# Designing a minibinder for a Rhodococcus triatomae anti-anti-sigma factor

Target, the anti-anti-sigma factor (possibly one domain of it): MPVSLMDARISELTSPVFPTVGDVQFSTVPLGFESAVLMISGEIDIVSAPPLRENLRVRVQEYRTLVVDFSGVDFFGSAGLGLFDTLEQAERDKGLEFEVVYGRSVARMLRAAALDAQWPSCASIYDAVREVETRGHRSLAPAV

Starting binder, 80 residues: SEEEERRERFDRRLENLTEEELEREFERFRERNPEHVEYQIEANGFDDSPSLEEAIERLKRTLRENPEIFVLTLFIFEEQ

Computed backbone of the complex, before any changes:
Amino acid sequence: MPVSLMDARISELTSPVFPTVGDVQFSTVPLGFESAVLMISGEIDIVSAPPLRENLRVRVQEYRTLVVDFSGVDFFGSAGLGLFDTLEQAERDKGLEFEVVYGRSVARMLRAAALDAQWPSCASIYDAVREVETRGHRSLAPAV
Amino acid sequence: SEEEERRERFDRRLENLTEEELEREFERFRERNPEHVEYQIEANGFDDSPSLEEAIERLKRTLRENPEIFVLTLFIFEEQ
């Protein structure tokens, strides 16, 4: 006679809102209740970026802490810069803590746009998670 | 340093994570944190699966493909 409390409520809150286009994948892997890794892969261009950005807008409302992993992105056009704008707006508006991990394709676009110093990459997902955890957590108060 | 020791523990655990160890660690995690497993099913879009058993297998496959994230999740829940 167990009653599943989870069937009706879980399905509504965390499902992807918008299907992606082309070979783009967008995965959300929660680390804790308020933190997640967003994994993005494929080719980000003017066709694929808008639905991806809409999915990101949902996730920045759901989490206080995000690591956005672009390391699987093989092409990153200027249309992808809106993703960084969305993250920065959420940081300003709601105090989102985030870090990014990216490879050569994103680095090249950011450098061409003179934005690479503004959004530096962590070396790994591990480093990104530790960085946001350190900023979001103060040292524990010692017992008196 | 304490951070260097944490990183070394993470690296060692990740290097030692076999499929058999992943199964064991996942079942242990599921027993202790069933609500978070259900949350991960939803976040990955596996709630449309024909059964809970299939949703769990899809989640396990995702974690096998992303072992670094799985080990990070274990660390977060164990070190709180």

The site of interest on the target includes strand residues Q25 to G32, V37 and M39, a helical stretch from I125 to E133, and loop residues such as L140 to P142.

All structures and binding changes here come from a computer model's prediction for each variant, with nothing measured. Every substitution is in the binder. Each mutant is compared with the parent sequence, the best design up to that point, and its substitutions carry forward only if it becomes the new parent.

## Mutant 1

Q: The starting binder has no reliable placement on the target, so neither F10 in helix 1 nor N44 in helix 3 has known partners. What does F10->L/N44->S do?

A: The pair is expected to reduce affinity. Both side chains shrink and the placement stays uncertain, leaving no contacts to explain the decline.

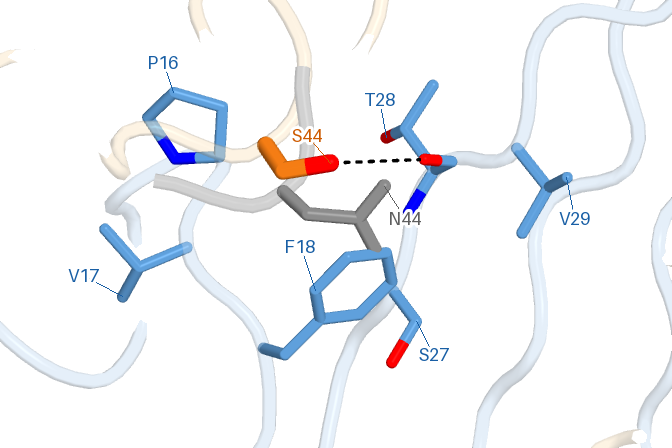
N44->S near target S27, T28 and V29, with the old side chain gray, the new one orange and target residues blue. These views use one predicted model apiece and draw its polar contacts as dashes; the text follows the consensus of the predictions, so the two can differ.

## Mutant 2

Q: Y39, in helix 3, also has no assignable contacts. How does Y39->A fare?

A: It is expected to enhance affinity and becomes the parent sequence. The binder now takes a defined position, with A39 just brushing target P30. So light a contact suggests that the benefit comes from removing a bulky ring that obstructed the helix's approach.

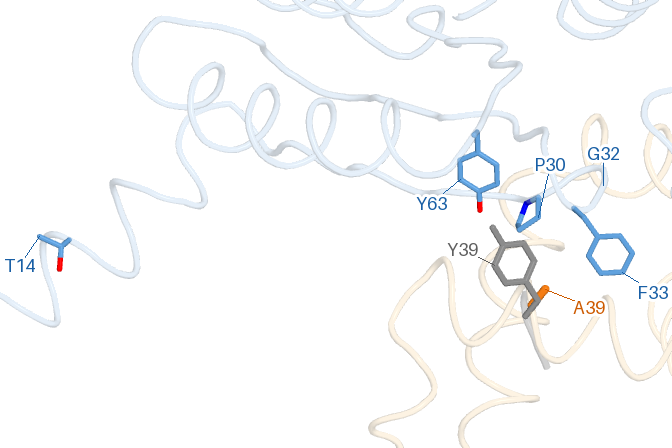
Y39->A with target P30, G32, F33 and Y63.

## Mutant 3

Q: E3, in helix 1, forms a salt bridge with target R130. What follows from E3->R?

A: Reversing the charge is expected to reduce affinity, and the model can no longer place the binder reliably. The likely cause is the lost salt bridge, perhaps compounded by repulsion between two arginines.

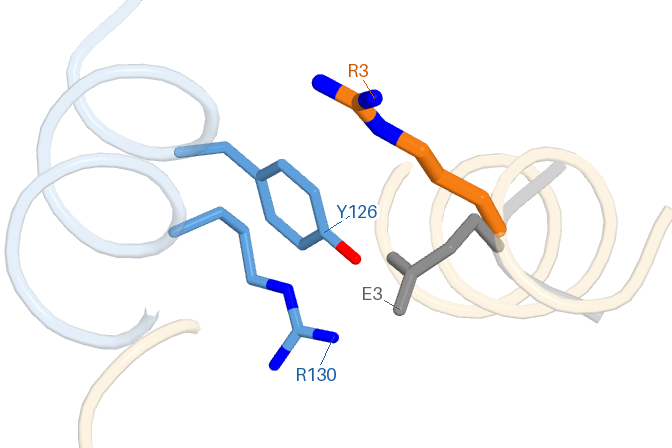
E3->R laid onto the parent's pose, beside target Y126 and R130.

## Mutant 4

Q: R7 in helix 1 lies against target Y126 and pairs with target D127. N44 in helix 3 rests on target T28 and hydrogen-bonds to its backbone. What about R7->L/N44->L?

A: This mutant is expected to reduce affinity, and its docking becomes uncertain. Leucine can form neither the salt bridge nor the side-chain hydrogen bond, so either loss could be responsible.

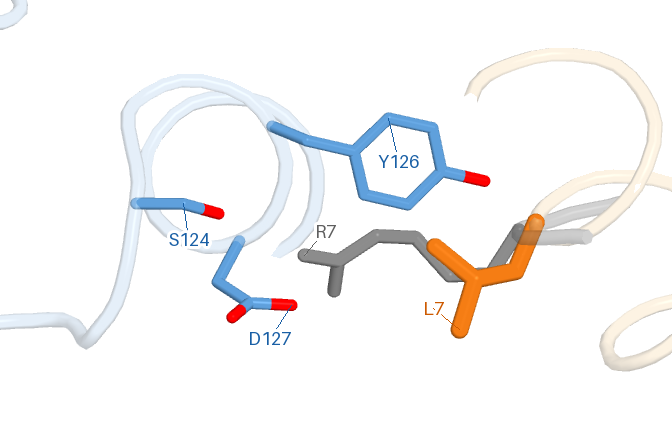
R7->L laid onto the parent's pose, near target S124, Y126 and D127.

## Mutant 5

Q: F10 in helix 1 contacts target Y126, while F77 in helix 5 leans on target P142. What is the effect of F10->Y/F77->H?

A: Affinity is expected to fall, and no dependable arrangement emerges. Both positions keep a ring but become more polar, which may suit these contacts less well. Their effects cannot be separated.

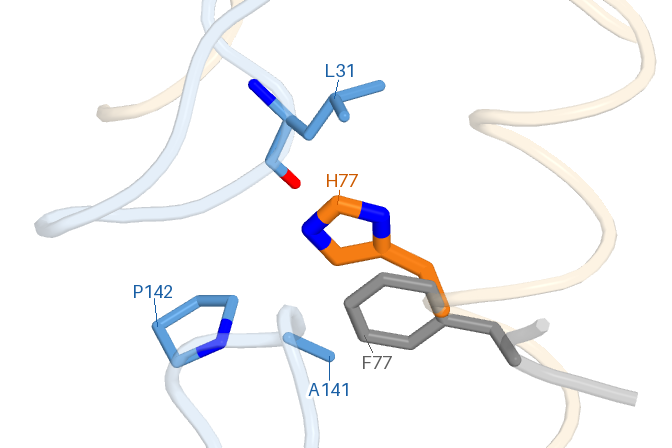
F77->H with target L31, A141 and P142.

## Mutant 6

Q: A43, in helix 3, nestles against target T28 and P30 and makes a backbone hydrogen bond to target R59. How does A43->Q compare?

A: Affinity is expected to stay about the same, so the parent sequence stands. The binder shifts: Q43 keeps only the P30 contact, and binder N66 leaves target M39. The longer side chain seems to be accommodated by movement, without a net gain.

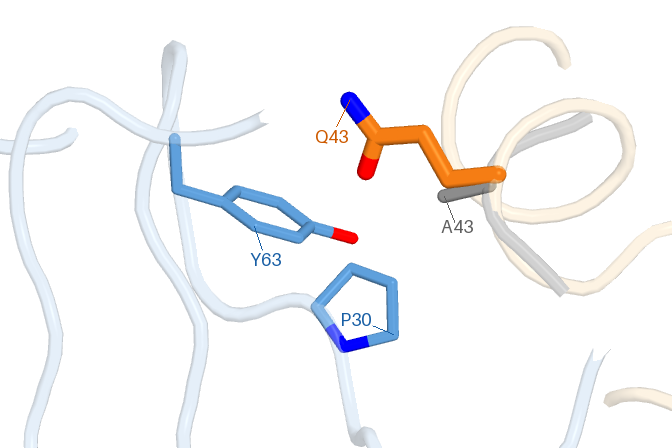
A43->Q with target P30 and Y63, the old binder laid onto the new pose.

## Mutant 7

Q: F10 in helix 1 meets target Y126, and A39 in helix 3 grazes target P30. What happens with F10->H/A39->G?

A: The combination is expected to reduce affinity sharply, and the binding position becomes unclear. Histidine is less hydrophobic than phenylalanine, while glycine tends to destabilize helices. Either could contribute.

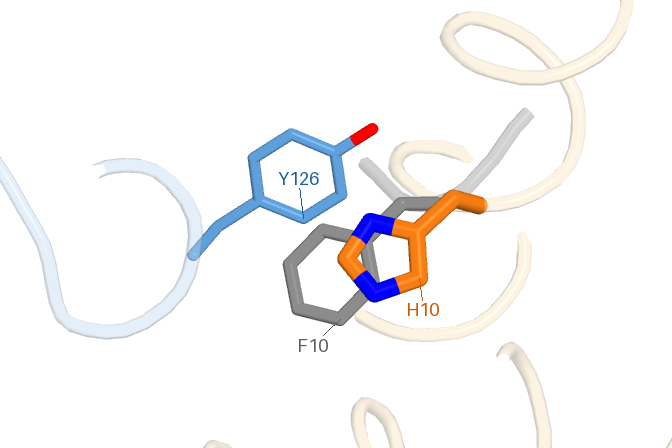
F10->H laid onto the parent's pose, beside target Y126.

## Mutant 8

Q: R7 in helix 1 engages target Y126 and D127, and loop residue N66 touches target M39. What does R7->F/N66->F bring?

A: A large reduction in affinity is expected, with no trustworthy model of the complex. F7 cannot pair with an aspartate, and a ring at 66 may crowd the loop, although neither explanation is tested alone.

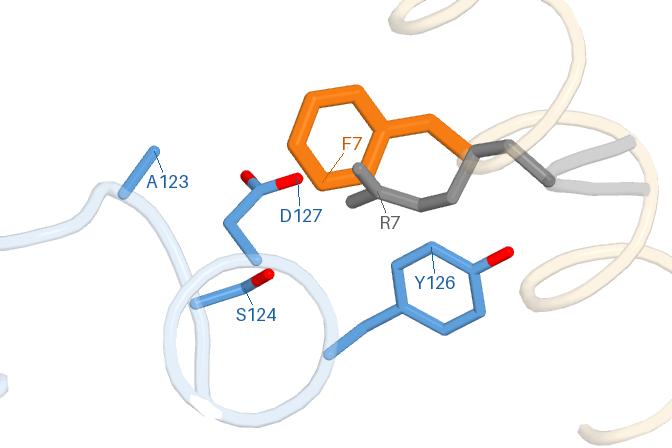
R7->F laid onto the parent's pose, near target S124, Y126 and D127.

## Mutant 9

Q: N44 in helix 3 hydrogen-bonds to the backbone of target T28, whereas E65 in helix 4 only skims target Q25. How does N44->Y/E65->I turn out?

A: These substitutions are expected to reduce affinity and leave the docking unresolved. Tyrosine is probably too long to reproduce asparagine's hydrogen bond, though losing the charge at 65 may also matter.

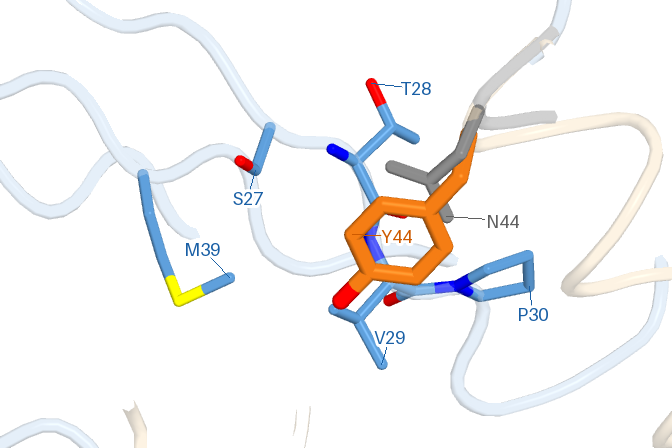
N44->Y laid onto the parent's pose, along target S27 to P30 and M39.

## Mutant 10

Q: E3->L puts a neutral side chain in place of the helix 1 glutamate that pairs with target R130. What is the result?

A: It is expected to reduce affinity, and the binder loses its defined placement. Since leucine and arginine both fall short here, the negative charge itself appears to be valuable.

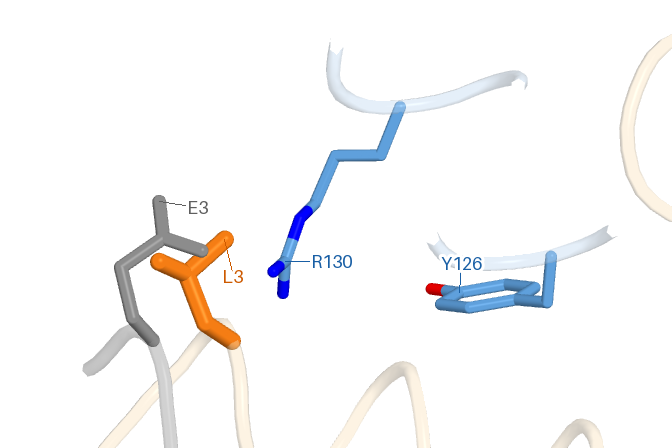
E3->L with target Y126 and R130.

## Mutant 11

Q: In helix 1, R6 hydrogen-bonds to target Y126 and lies against both that ring and the like-charged target R130. R7 contacts target Y126 and D127. What comes of R6->V/R7->I?

A: Affinity is expected to drop steeply, and the model finds no convincing fit. Any relief of repulsion with R130 is apparently outweighed. These short, branched side chains give up the hydrogen bond and salt bridge, and favor helices less than arginine does.

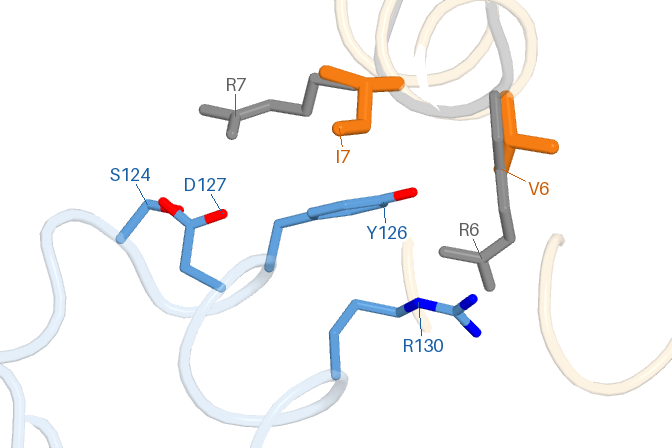
R6->V/R7->I laid onto the parent's pose, near target Y126, D127 and R130.

## Mutant 12

Q: L72, in helix 5, sits against target I125, Y126 and V129. What does L72->A do?

A: This single substitution is expected to reduce affinity greatly, and the complex becomes ill defined. Alanine probably cannot fill the hydrophobic space that leucine occupies on the target helix.

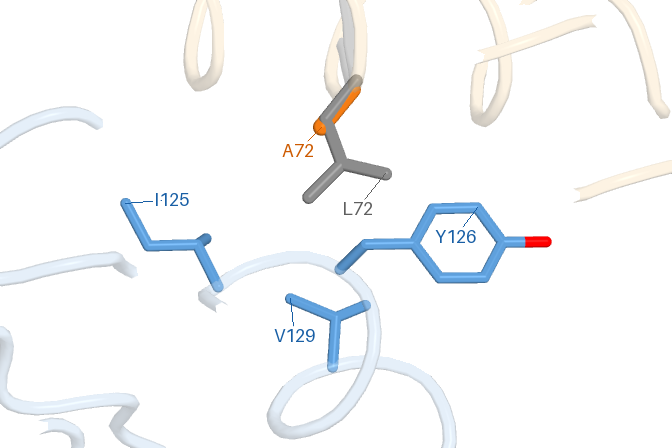
L72->A laid onto the parent's pose, facing target I125, Y126 and V129.

## Mutant 13

Q: E3 in helix 1 pairs with target R130, and I69 in helix 5 contacts target V29, V37, M39 and I125. How does E3->F/I69->D fare?

A: The expected loss of affinity is large, and no reliable pose remains. It exceeds the losses from changing E3 alone, which hints at an added cost of burying aspartate among hydrophobic residues. Phenylalanine at 3 could also be to blame.

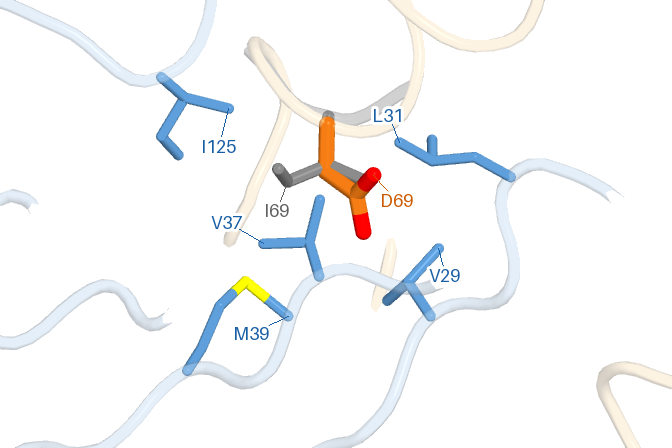
I69->D laid onto the parent's pose, amid target V29, V37, M39 and I125.

## Mutant 14

Q: L72->R places a long, charged side chain where helix 5 meets target I125, Y126 and V129. What follows?

A: Arginine is expected to reduce affinity severely, again leaving the placement uncertain. Taken with L72->A, this suggests that the position needs both adequate size and nonpolar character.

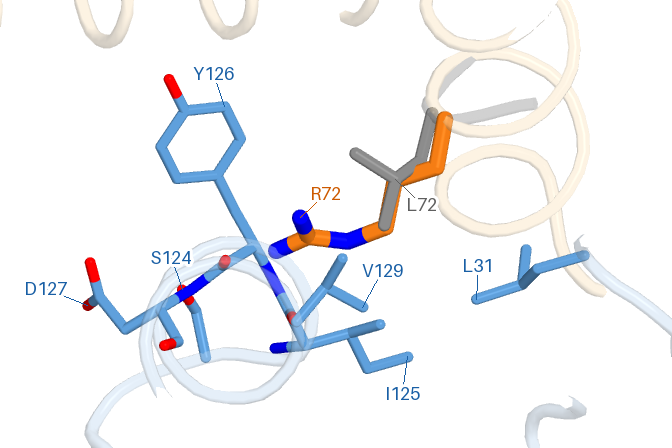
L72->R laid onto the parent's pose, near target I125, Y126, D127 and V129.

## Mutant 15

Q: L22 in helix 2 has no consistent target partner, and T73 in helix 5 lightly touches target L31. What is the effect of L22->F/T73->V?

A: The pair is expected to enhance affinity greatly, and this mutant becomes the parent sequence. F22 still makes no lasting target contact, while V73 brushes target V29, P30 and L31. Trading a hydroxyl for a methyl may suit that nonpolar strand, and F22 may steady the binder's fold. Such faint contacts do not fully explain the gain, and neither substitution can be credited alone.

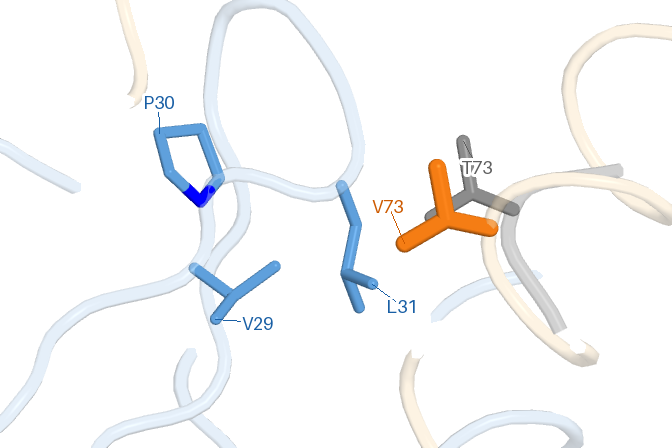
T73->V with target V29, P30 and L31.

## Mutant 16

Q: I76, in helix 5, rests on target L31. What happens with I76->Y?

A: A marked reduction in affinity is expected. Y76 contacts target L31 and G32 and hydrogen-bonds to the L31 backbone, but binder N44 loses its packing against target T28, as does binder L72 against target V129. The larger ring probably gains its own contacts by disturbing the fit elsewhere.

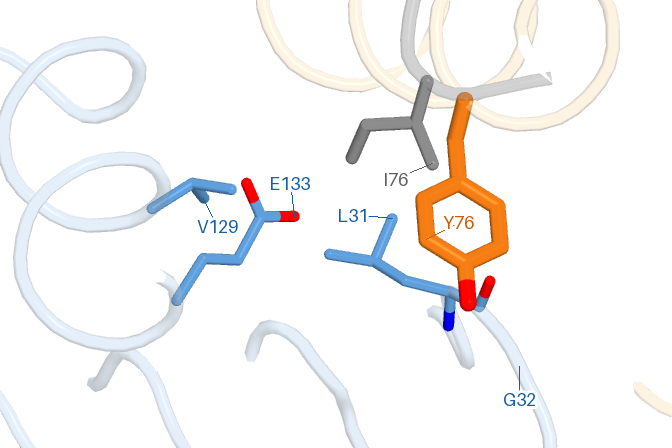
I76->Y with target L31, G32, V129 and E133.

## Mutant 17

Q: In helix 5, I69 now contacts target V29, V37 and M39, and F75 has no regular target partner. How does I69->V/F75->Q compare?

A: It is expected to enhance affinity substantially and becomes the parent sequence. V69 keeps all three partners and adds target I125, while Q75 grazes target Y126. Binder A43 loses its backbone hydrogen bond to target R59. The smaller valine may let the helix settle closer, and glutamine may suit the interface's edge, but their contributions are not separated.

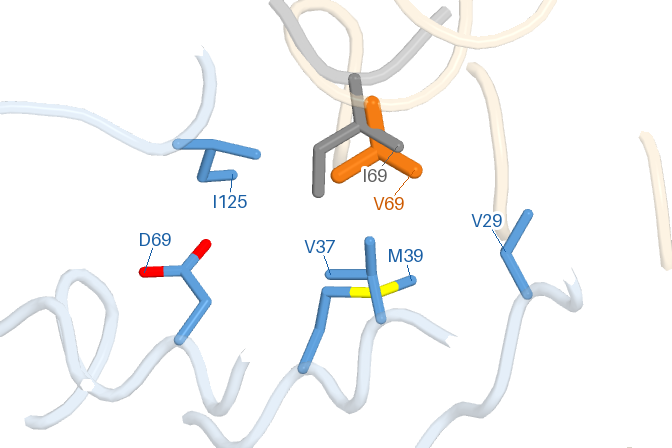
I69->V with target V29, V37, M39 and I125.

## Mutant 18

Q: T62, in helix 4, makes glancing contact with target S27 and M39. What does T62->L do?

A: Little change in affinity is expected, and the parent sequence is retained. L62 settles against target S27, and binder I76 gains contact with target L31. Covering a small polar residue with leucine may simply offer little benefit.

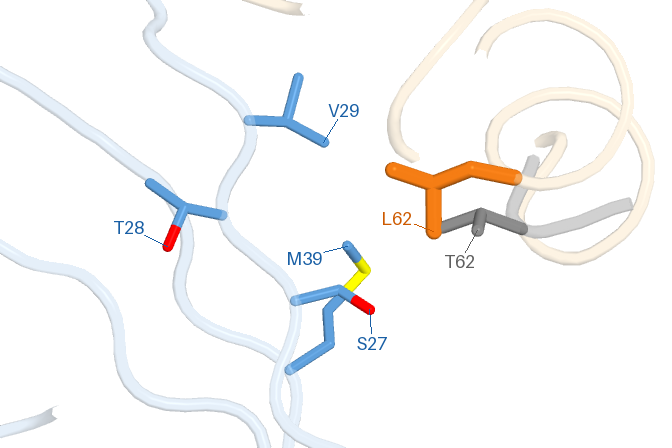
T62->L with target S27, T28, V29 and M39.

## The final design

The best design overall is mutant 17, which carries L22->F/Y39->A/I69->V/T73->V/F75->Q. Its interface is confidently modelled, and its predicted affinity is far above that of the starting binder.

Final sequence: SEEEERRERFDRRLENLTEEEFEREFERFRERNPEHVEAQIEANGFDDSPSLEEAIERLKRTLRENPEVFVLVLQIFEEQ

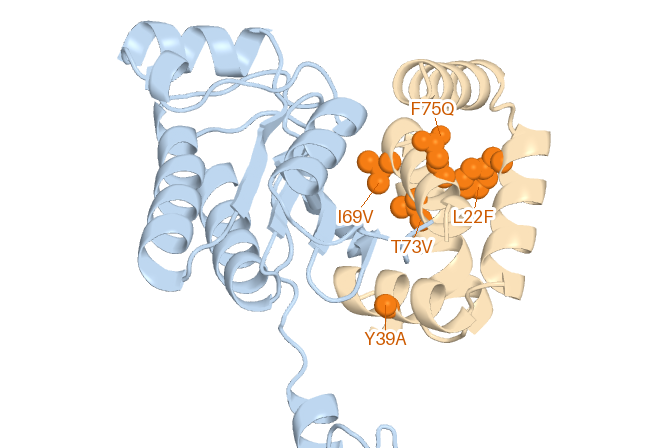
The final complex, with the target pale blue, the binder pale orange and side chains that differ from the start as orange spheres.

## What this target wants from a binder

The predictions favor a hydrophobic center on binder helix 5. V69 meets target V29, V37, M39 and I125, and L72 covers target Y126 and V129. Medium-sized aliphatic residues suit this helix, including V73 and I76. Binder I76 and Q80 finish against target A141.

On helix 1, they favor an acid at 3 for target R130, arginines at 6 and 7 around target Y126 and D127, and phenylalanine at 10 against Y126. Of these, only position 3 is tested alone.

Helix 3 appears to need a small residue at 39 and hydrogen-bonding side chains for the target's strand backbone, with H36 reaching target P30 and N44 reaching target T28. Nearby, binder A43 rests on both, and binder N66 touches target M39.

The predictions argue against removing the salt bridges, putting charge in the hydrophobic center, shrinking L72 to alanine, or using tyrosine at 39 or 76. A new contact is not enough by itself: the modelled interface favors side chains that fit while preserving the main contacts around them.